# A minibinder against a DinB superfamily protein

The surface this binder covers belongs to a DinB superfamily protein from Actinomycetes. It is built largely from loops and neighbouring helices, with a patch of aromatic side chains and a polar, partly acidic margin. The binder is a small helical protein of 79 residues.

Target sequence: MTTSESTELTRTLAELRAGVRVTVRDLTDADIAKRTTVSELTLGGIIKHLTQGERAWTHIMCARPGVPDRMFDTSQYYLDGESLASLLADYEAAAAETDAAVAALSDLSATVPLPEAPWHPGVINHWSARRILLHLVKETAQHAGHADLIRESLDGAQSTGA

Starting binder: GKMVLITEKLIDDLLEILEKYNPRFIKEHKEDIRNYFKSVKKVTEKEAIKRLEQVLFWFPVSAKLSIIKKFKKKIKEEN

Here is the predicted structure of the unmutated complex.
Amino acid sequence: MTTSESTELTRTLAELRAGVRVTVRDLTDADIAKRTTVSELTLGGIIKHLTQGERAWTHIMCARPGVPDRMFDTSQYYLDGESLASLLADYEAAAAETDAAVAALSDLSATVPLPEAPWHPGVINHWSARRILLHLVKETAQHAGHADLIRESLDGAQSTGA
Amino acid sequence: GKMVLITEKLIDDLLEILEKYNPRFIKEHKEDIRNYFKSVKKVTEKEAIKRLEQVLFWFPVSAKLSIIKKFKKKIKEEN
Repeated sequence: MTTSESTELTRTLAELRAGVRVTVRDLTDADIAKRTTVSELTLGGIIKHLTQGERAWTHIMCARPGVPDRMFDTSQYYLDGESLASLLADYEAAAAETDAAVAALSDLSATVPLPEAPWHPGVINHWSARRILLHLVKETAQHAGHADLIRESLDGAQSTGA
Repeated sequence: GKMVLITEKLIDDLLEILEKYNPRFIKEHKEDIRNYFKSVKKVTEKEAIKRLEQVLFWFPVSAKLSIIKKFKKKIKEEN
């Protein structure tokens, strides 16, 4: 079994993920591609980003070699033909990978190197697994808030057009 | 793809954009960022954007997307 702290962190993250999933309940593939603000952010793009972020940070947390796939690429915020069903399935799979990686950790205080930023050569930052999990919580909470507002805009548009 | 000249003017314009969004970050890293962009002279727009994305990693998402849009506009104006 994991530690009390790791259980609290993964439980919090799971609750936040569930909140994100609620924002897309009963929506179509077309709905999740809609832009409702001046930004290009969409519900589908949020789920895609969170999925790739969980995989990237799990890669780092497990000290796997190389730079995580698409870590810096803002294309992760844009849909490229993905369906809502595929996005949710990928998100669930990434969540399971995160939870499995956390369950295998013996020490949340142990640190790993972050990928070196090419614009800042020679500087290698180190984060604990705890810091990485807190980052995932922060990212998921922030984007759950964005998703709530985007969904509210979609529902408001439907109620006024009905 | 379409090639972009990475001129001193384009780099100066980029740094000005970045400073409006995160002045402390630019105060600390201005010359590193300048040198990073100066290391190439001619690249595709896609490659120029990829370089910018490396710098923007820690920026909020709305800032990232807005900065990229503004930088693309500067590329178009100066090329």

Every structure and binding outcome here is computed, and none has been measured. Each trial makes a few swaps in the incumbent, the best design so far, and is compared with it. Residues belong to the binder unless marked as the target's.

## Helices 3 and 4 and the loop between them

Trial 1 makes Arg51Ala in helix 3 and Ser62Asp in helix 4, where neither original residue has a steady contact with the target. Predicted binding is stronger, and this design becomes the incumbent. The new residues make no steady contact either, so the contacts leave the gain unexplained.

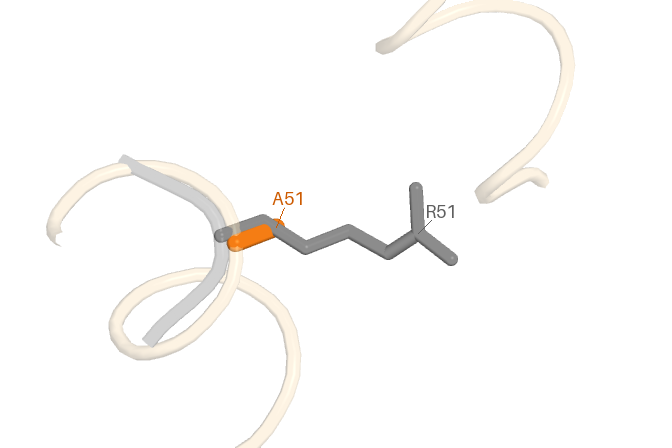
Arg51Ala, with no target residue near enough to draw; close-ups show old side chains in gray, new ones in orange and target residues in blue. The close-ups each come from a single predicted structure, whose polar contacts are dashed; the text follows the consensus of the predictions, so the two can differ.

Trial 2 pairs Pro60Asn, in the loop before helix 4, with Ser66Arg, in that helix. Both old residues lack a steady partner on the target. The result is a predicted gain, and both swaps are kept. Asn60 stays clear of the target, Arg66 just grazes target Val38, and Asp62 now hydrogen bonds to target Ser39. Helix 4 may be sitting better against this target loop, though neither swap can be credited alone.

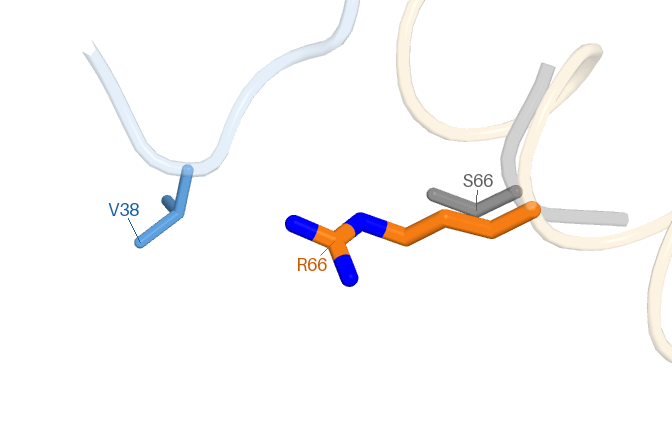
Ser66Arg beside target Val38.

## The aromatic patch

Trial 3 combines Phe25Ser, Gln54Leu and Phe57Ala. Phe25 rests on target Trp119, Gln54 lies against target Phe72 and Pro118, and Phe57 contacts target Trp57, Met71 and Phe72. Predicted binding is much weaker. Leu54 keeps the glutamine's contacts, including a backbone hydrogen bond to target Trp119, but Ser25 loses its partner and Ala57 reaches only target Phe72. Removing the large rings probably leaves nonpolar target surface poorly covered.

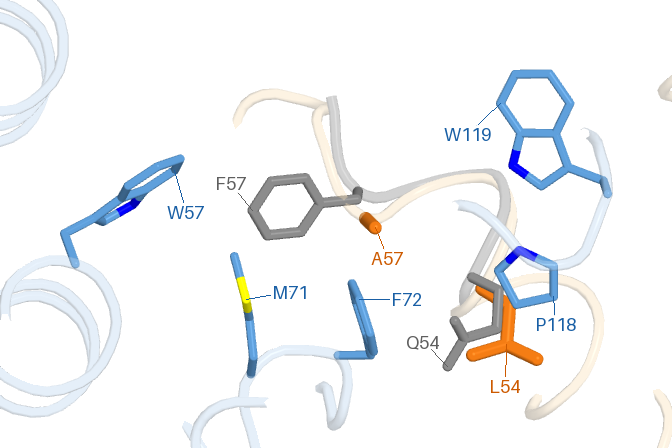
Gln54Leu and Phe57Ala among target Trp57, Met71, Phe72, Pro118 and Trp119.

Trial 4 makes Ile33Ala and Tyr36Phe in helix 2. Ile33 brushes target Trp119, while Tyr36 lies against target Pro118 and Trp119. The outcome is a predicted loss. Both replacements keep those contacts, although a salt bridge between Lys69 and target Glu40 disappears elsewhere. The local contacts do not show whether the missing hydroxyl or the smaller side chain matters.

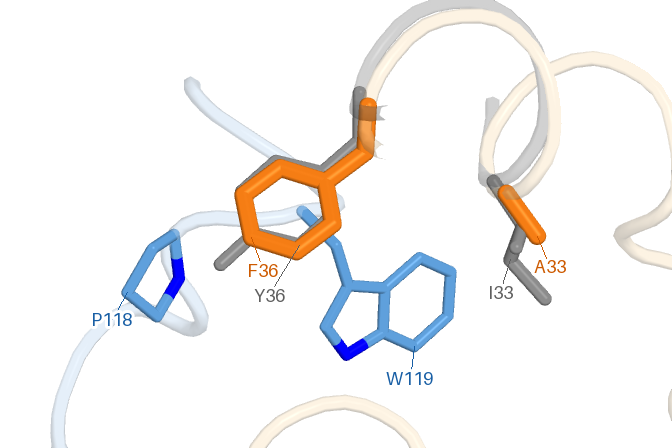
Tyr36Phe and Ile33Ala next to target Pro118 and Trp119.

Trial 5 tries Phe57Tyr, at the ring that meets target Trp57, Met71 and Phe72, and Lys69Arg, at the salt bridge to target Glu40. Predicted binding is about the same, and the incumbent stays. Tyr57 preserves the packing and adds a hydrogen bond to target Trp57, while Arg69 preserves the salt bridge. An added hydrogen bond need not help, since a polar group must give up water to form it.

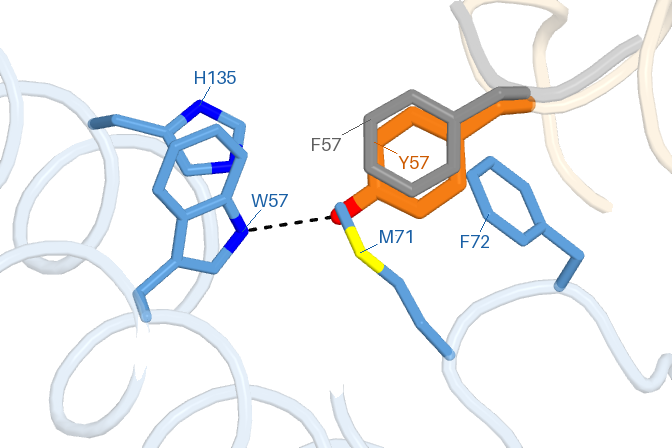
Phe57Tyr with target Trp57, Met71, Phe72 and His135.

## Helix 4 and its surroundings

In trial 6 the swaps are His29Arg, Lys64Tyr and Leu65Phe. His29 sits on target Trp119, Lys64 hydrogen bonds to target Tyr77, and Leu65 packs against target Thr74 and Tyr78. A large predicted loss follows. Arg29 only skims the tryptophan, Tyr64 trades the hydrogen bond for packing on target Thr74 and Tyr77, and Phe65 spreads over target Glu40, Leu41, Tyr77 and Tyr78. Hydrogen bonds from Glu53 to target Thr74 and from Asp62 to target Ser39 are lost, suggesting that the added bulk displaces the binder.

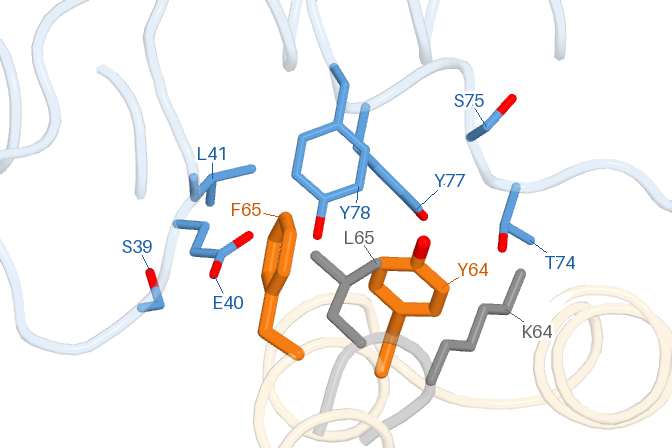
Leu65Phe and Lys64Tyr with target Ser39, Glu40, Leu41, Thr74, Ser75, Tyr77 and Tyr78.

Trial 7 makes Thr7Ser in an early loop and Ser39Ala in the binder's helix 2, both at positions without steady target contacts. Predicted binding is essentially unchanged, and the swaps are not kept. The replacements also stay off the target, which is consistent with modest changes away from the interface having little effect.

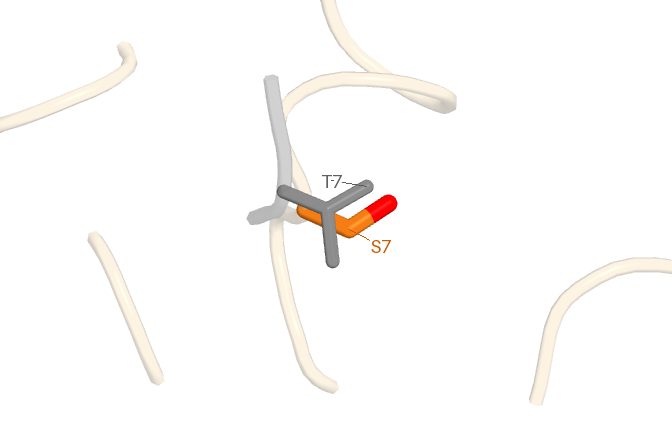
Thr7Ser, with no target residue close enough to be shown.

Trial 8 joins Ile33Val, at a light contact with target Trp119, to Val61Ser, where the valine nestles against target Leu41, Tyr77 and His143. Predicted binding is weaker. Val33 now packs against the tryptophan, and Ser61 hydrogen bonds to target His49, Tyr77 and Glu139. However, Asp62 and Lys64 lose their hydrogen bonds to the target. The new polar contacts may not repay those losses and the cost of taking a hydroxyl out of water.

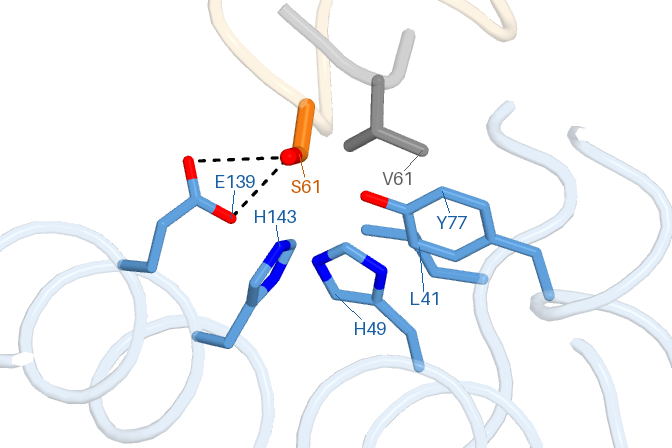
Val61Ser among target Leu41, His49, Tyr77, Glu139 and His143.

Trial 9 makes Glu53Asn and Leu65Lys. Glu53 hydrogen bonds to the side chain and backbone of target Thr74, despite lying near the like charge of target Asp73. Leu65 contacts target Thr74 and Tyr78. Predicted binding comes out far weaker. Asn53 still touches the threonine but has no hydrogen bond to it, while Lys65 lies along target Glu40, Tyr77 and Tyr78 and bonds to the target's backbone. Losing the glutamate's bonds and putting a charge in a leucine's place are both plausible costs.

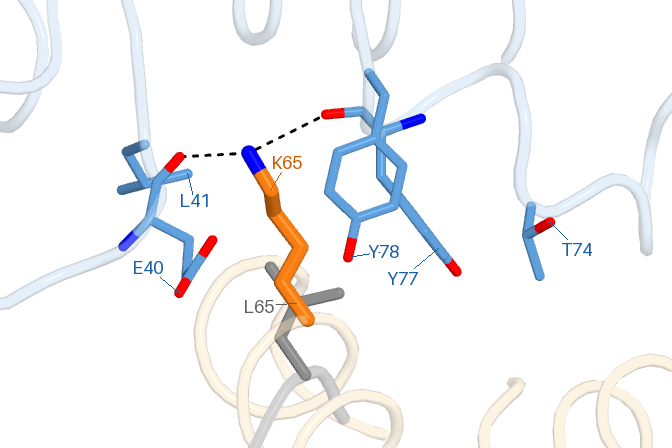
Leu65Lys with target Glu40, Leu41, Thr74, Tyr77 and Tyr78.

Trial 10 brings together Leu56Ile, Val61Ala and Ile68Val. Leu56 has no steady target contact, Val61 meets target Leu41, Tyr77 and His143, and Ile68 rests on target Thr74. Predicted binding is stronger, and all three swaps enter the incumbent. Ile56 remains off the target, Ala61 packs only against target Tyr77, and Val68 scarcely reaches the threonine, while Leu65 gains contact with target Glu40. Smaller nonpolar side chains may let helix 4 settle more comfortably, but no swap is tested alone.

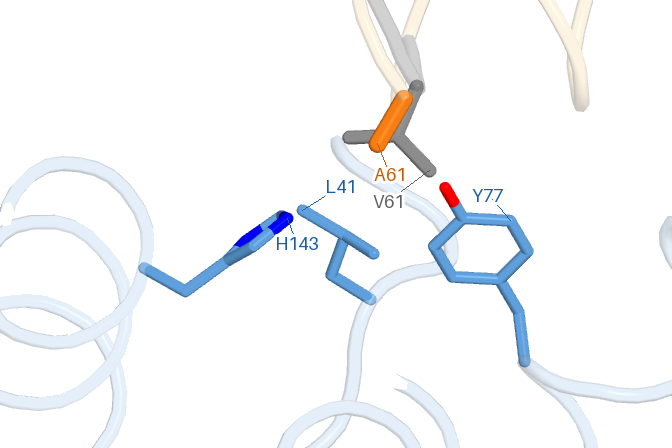
Val61Ala beside target Leu41, Tyr77 and His143.

## Around target Trp119 and across the interface

Trial 11 makes Ile26Ala, His29Lys and Leu65Ile. Ile26 has no steady target partner, His29 contacts target Trp119, and Leu65 now spans target Glu40, Thr74, Tyr77 and Tyr78. This set gives a predicted loss. Ala26 stays off the target and Lys29 still lies against the tryptophan, but Ile65 misses the threonine. Isoleucine branches nearer the backbone than leucine and may fit less well, while lysine lacks histidine's flat face.

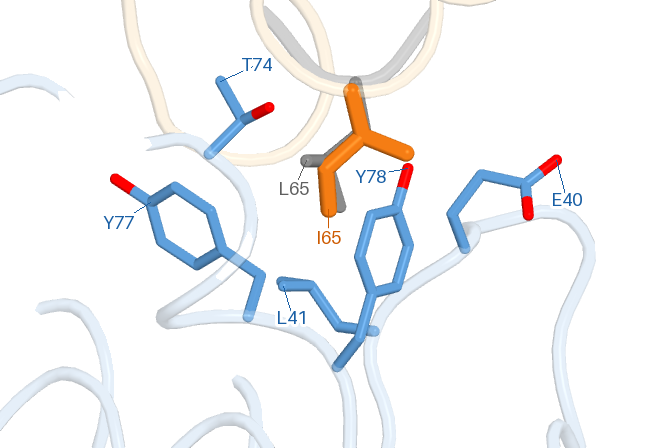
Leu65Ile with target Glu40, Leu41, Thr74, Tyr77 and Tyr78.

Trial 12 couples His29Val, again at target Trp119, with Lys50Asn, whose lysine forms a salt bridge to target Asp73 in the incumbent. Predicted binding weakens. Val29 maintains contact with the tryptophan, but Asn50 has no steady partner. The missing salt bridge is a likely contributor, especially as a positive charge here could offset repulsion between Glu53 and the same target aspartate.

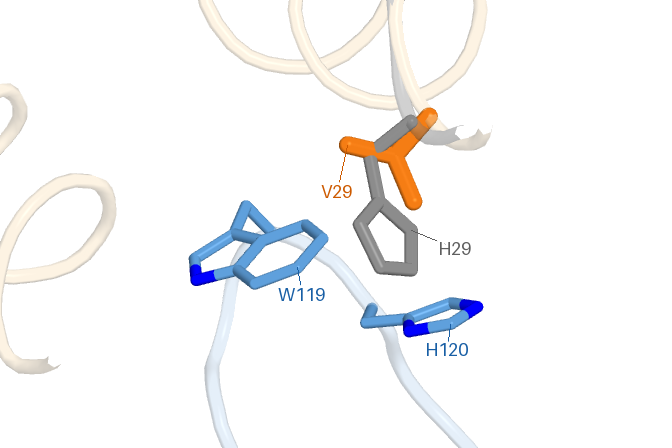
His29Val near target Trp119 and His120.

Trial 13 introduces Tyr36Asp and Ala61Gly. Tyr36 covers target Pro118 and Trp119, and Ala61 sits against target Tyr77. The predicted loss is large. Asp36 contacts only the tryptophan and Gly61 hardly reaches the tyrosine. The Lys50 salt bridge goes too, as do the hydrogen bonds from Gln54 and Lys64. A carboxylate is probably a poor cover for these rings, and glycine may both remove useful packing and loosen helix 4.

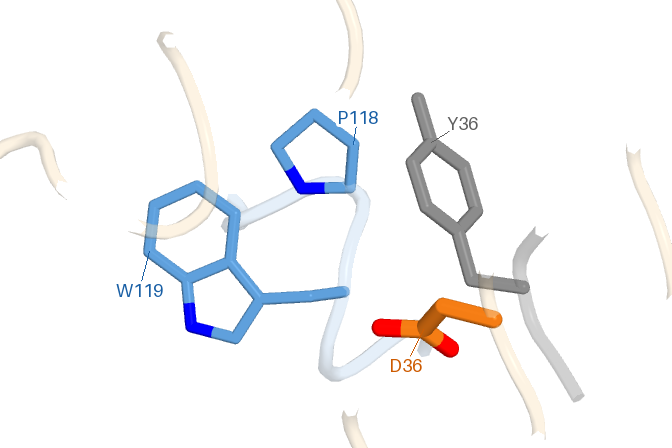
Tyr36Asp next to target Pro118 and Trp119.

Trial 14 revisits His29Arg, at the contact with target Trp119, alongside Val68Asn, where the valine lightly touches target Thr74. Predicted binding is much weaker. Arg29 packs against the tryptophan and Asn68 hydrogen bonds to the threonine, but Leu65 loses its contact with that threonine. A hydrogen bond that Arg66 makes in the incumbent, to the backbone of target Val38, also disappears. Asparagine, a poor helix former, may unsettle helix 4, though Arg29 could share the blame.

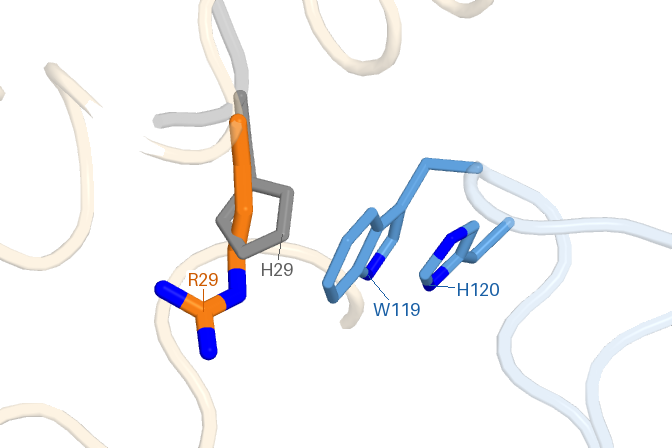
His29Arg near target Trp119 and His120.

Trial 15 makes His29Leu, Val55Met and Trp58Tyr. His29 and Val55 both touch target Trp119, while Trp58 lies against target Trp57 and Trp127. The swaps bring a predicted loss. Tyr58 keeps its partners and adds target His135, and Met55 stays on target Trp119, but Leu29 only brushes target His120. Phe25 and the backbone of Gln54 lose their hold on target Trp119, so disruption around that ring is a likely cause.

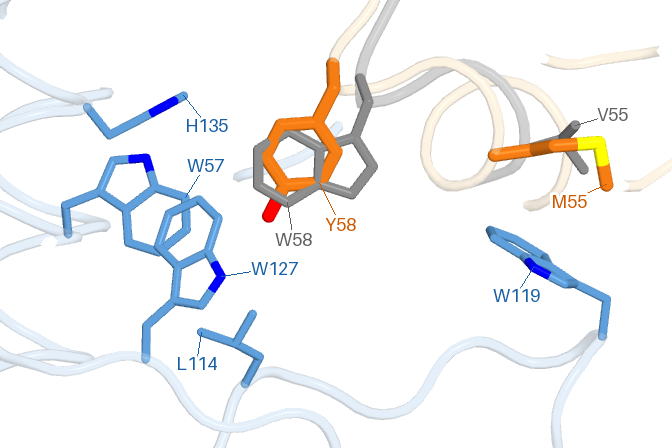
Trp58Tyr and Val55Met with target Trp57, Leu114, Trp119, Trp127 and His135.

Trial 16 combines Asp32Ile, Tyr36Pro and Val55Leu. All three old residues contact target Trp119, and Tyr36 also meets target Pro118. Predicted binding falls sharply. Leu55 still packs against the tryptophan, but Ile32 only grazes it, Pro36 has no steady contact, and Phe25 and His29 come away from it. Proline lacks a backbone NH and may distort helix 2, which would account for this wider loss.

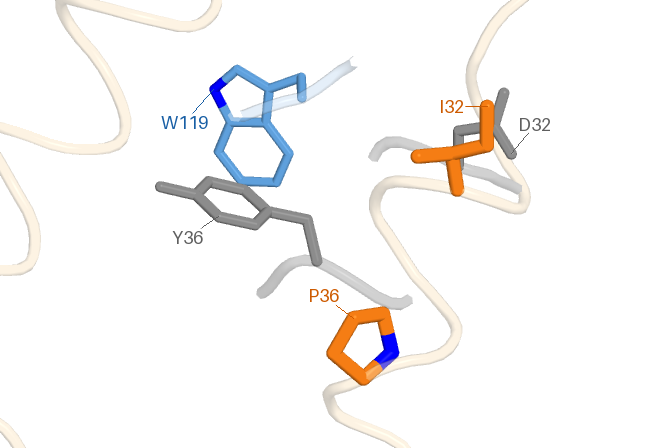
Tyr36Pro and Asp32Ile near target Trp119, with the old binder superimposed on the new pose.

## The loop around target Ser39

Trial 17 makes Arg66Tyr and Lys69Ala. Arg66 hydrogen bonds to the backbone of target Val38, and Lys69 pairs with target Glu40 while lying near the like charge of target Arg35. Predicted binding is weaker. Neither replacement has a steady contact, and Asp62 loses its hydrogen bond to target Ser39. Any relief of charge repulsion seems too small to offset the lost polar links.

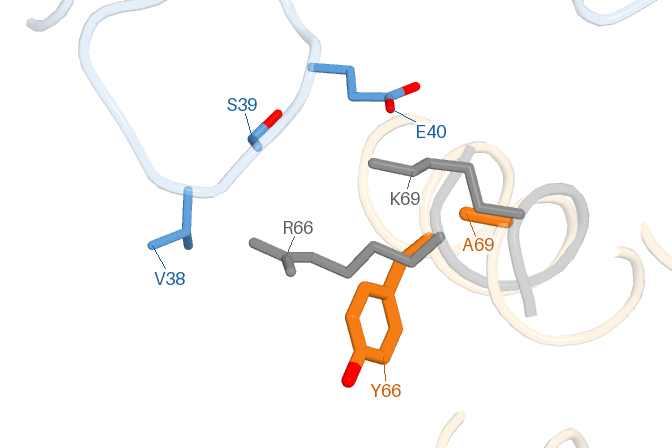
Arg66Tyr and Lys69Ala beside target Val38, Ser39 and Glu40.

Trial 18 pairs Phe25Arg, at the ring resting on target Trp119, with Arg66Met, at the hydrogen bond to target Val38. The result is a predicted loss. Arg25 has no steady contact, Met66 merely skims the valine, and Asp62 again loses its bond to target Ser39. That bond appeared when Arg66 was introduced and vanishes with both replacements, suggesting that the arginine helps to position it.

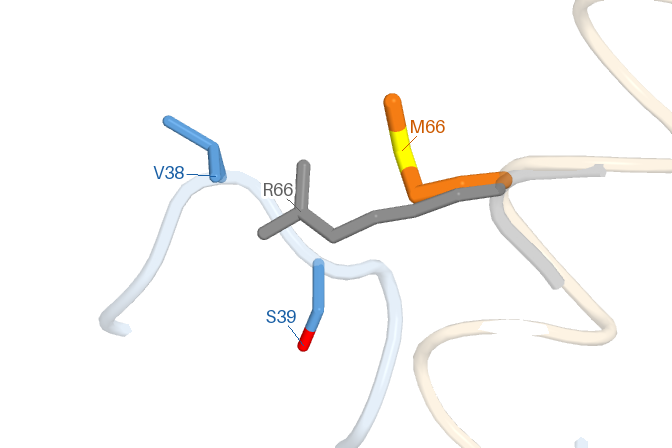
Arg66Met beside target Val38 and Ser39.

## The interface as a whole

The best design is the one from trial 10, carrying Arg51Ala, Leu56Ile, Pro60Asn, Val61Ala, Ser62Asp, Ser66Arg and Ile68Val. Its predicted binding is much stronger than that of the starting binder, and its interface is modelled with confidence.

Final binder: GKMVLITEKLIDDLLEILEKYNPRFIKEHKEDIRNYFKSVKKVTEKEAIKALEQVIFWFNADAKLRIVKKFKKKIKEEN

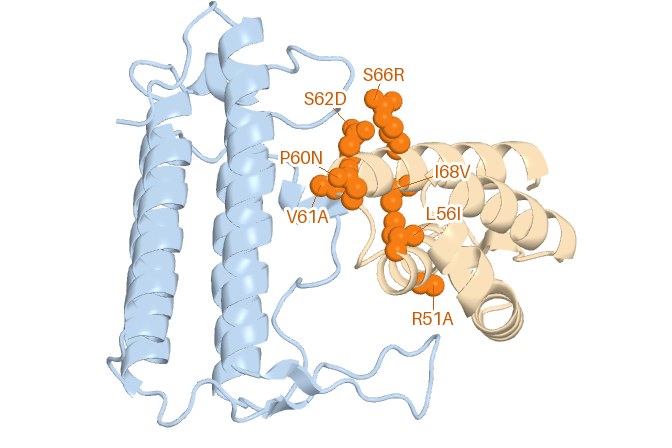
The final complex, with the target in pale blue, the binder in pale orange and side chains that differ from the start as orange spheres.

Because the swaps come in groups, preferences at single positions are inferences. The predictions favor enclosing target Trp119 with rings at binder positions 25, 29 and 36, supported by Asp32, Val55 and the backbone hydrogen bond of Gln54. Every design that replaces Phe25, His29 or Tyr36 is predicted to bind more weakly. Against target Trp57, Met71, Phe72 and Trp127, the favored side chains are aromatic too: phenylalanine or tyrosine at binder position 57, and tryptophan at 58.

Along helix 4, the predictions favor small nonpolar residues at 61 and 68, here alanine and valine, with leucine at 65 against target Tyr77 and Tyr78. They also favor keeping the polar links from binder to target: Lys50 to Asp73, Glu53 to Thr74, Asp62 to Ser39, Lys64 to Tyr77, Arg66 to the backbone of Val38, and lysine or arginine at 69 to Glu40.

The changes to avoid, on these predictions, are stripping rings from the aromatic patch, adding bulk at 64 and 65 or charge at 65, placing proline or glycine in the contacting helices, and gaining a new hydrogen bond at the expense of established contacts.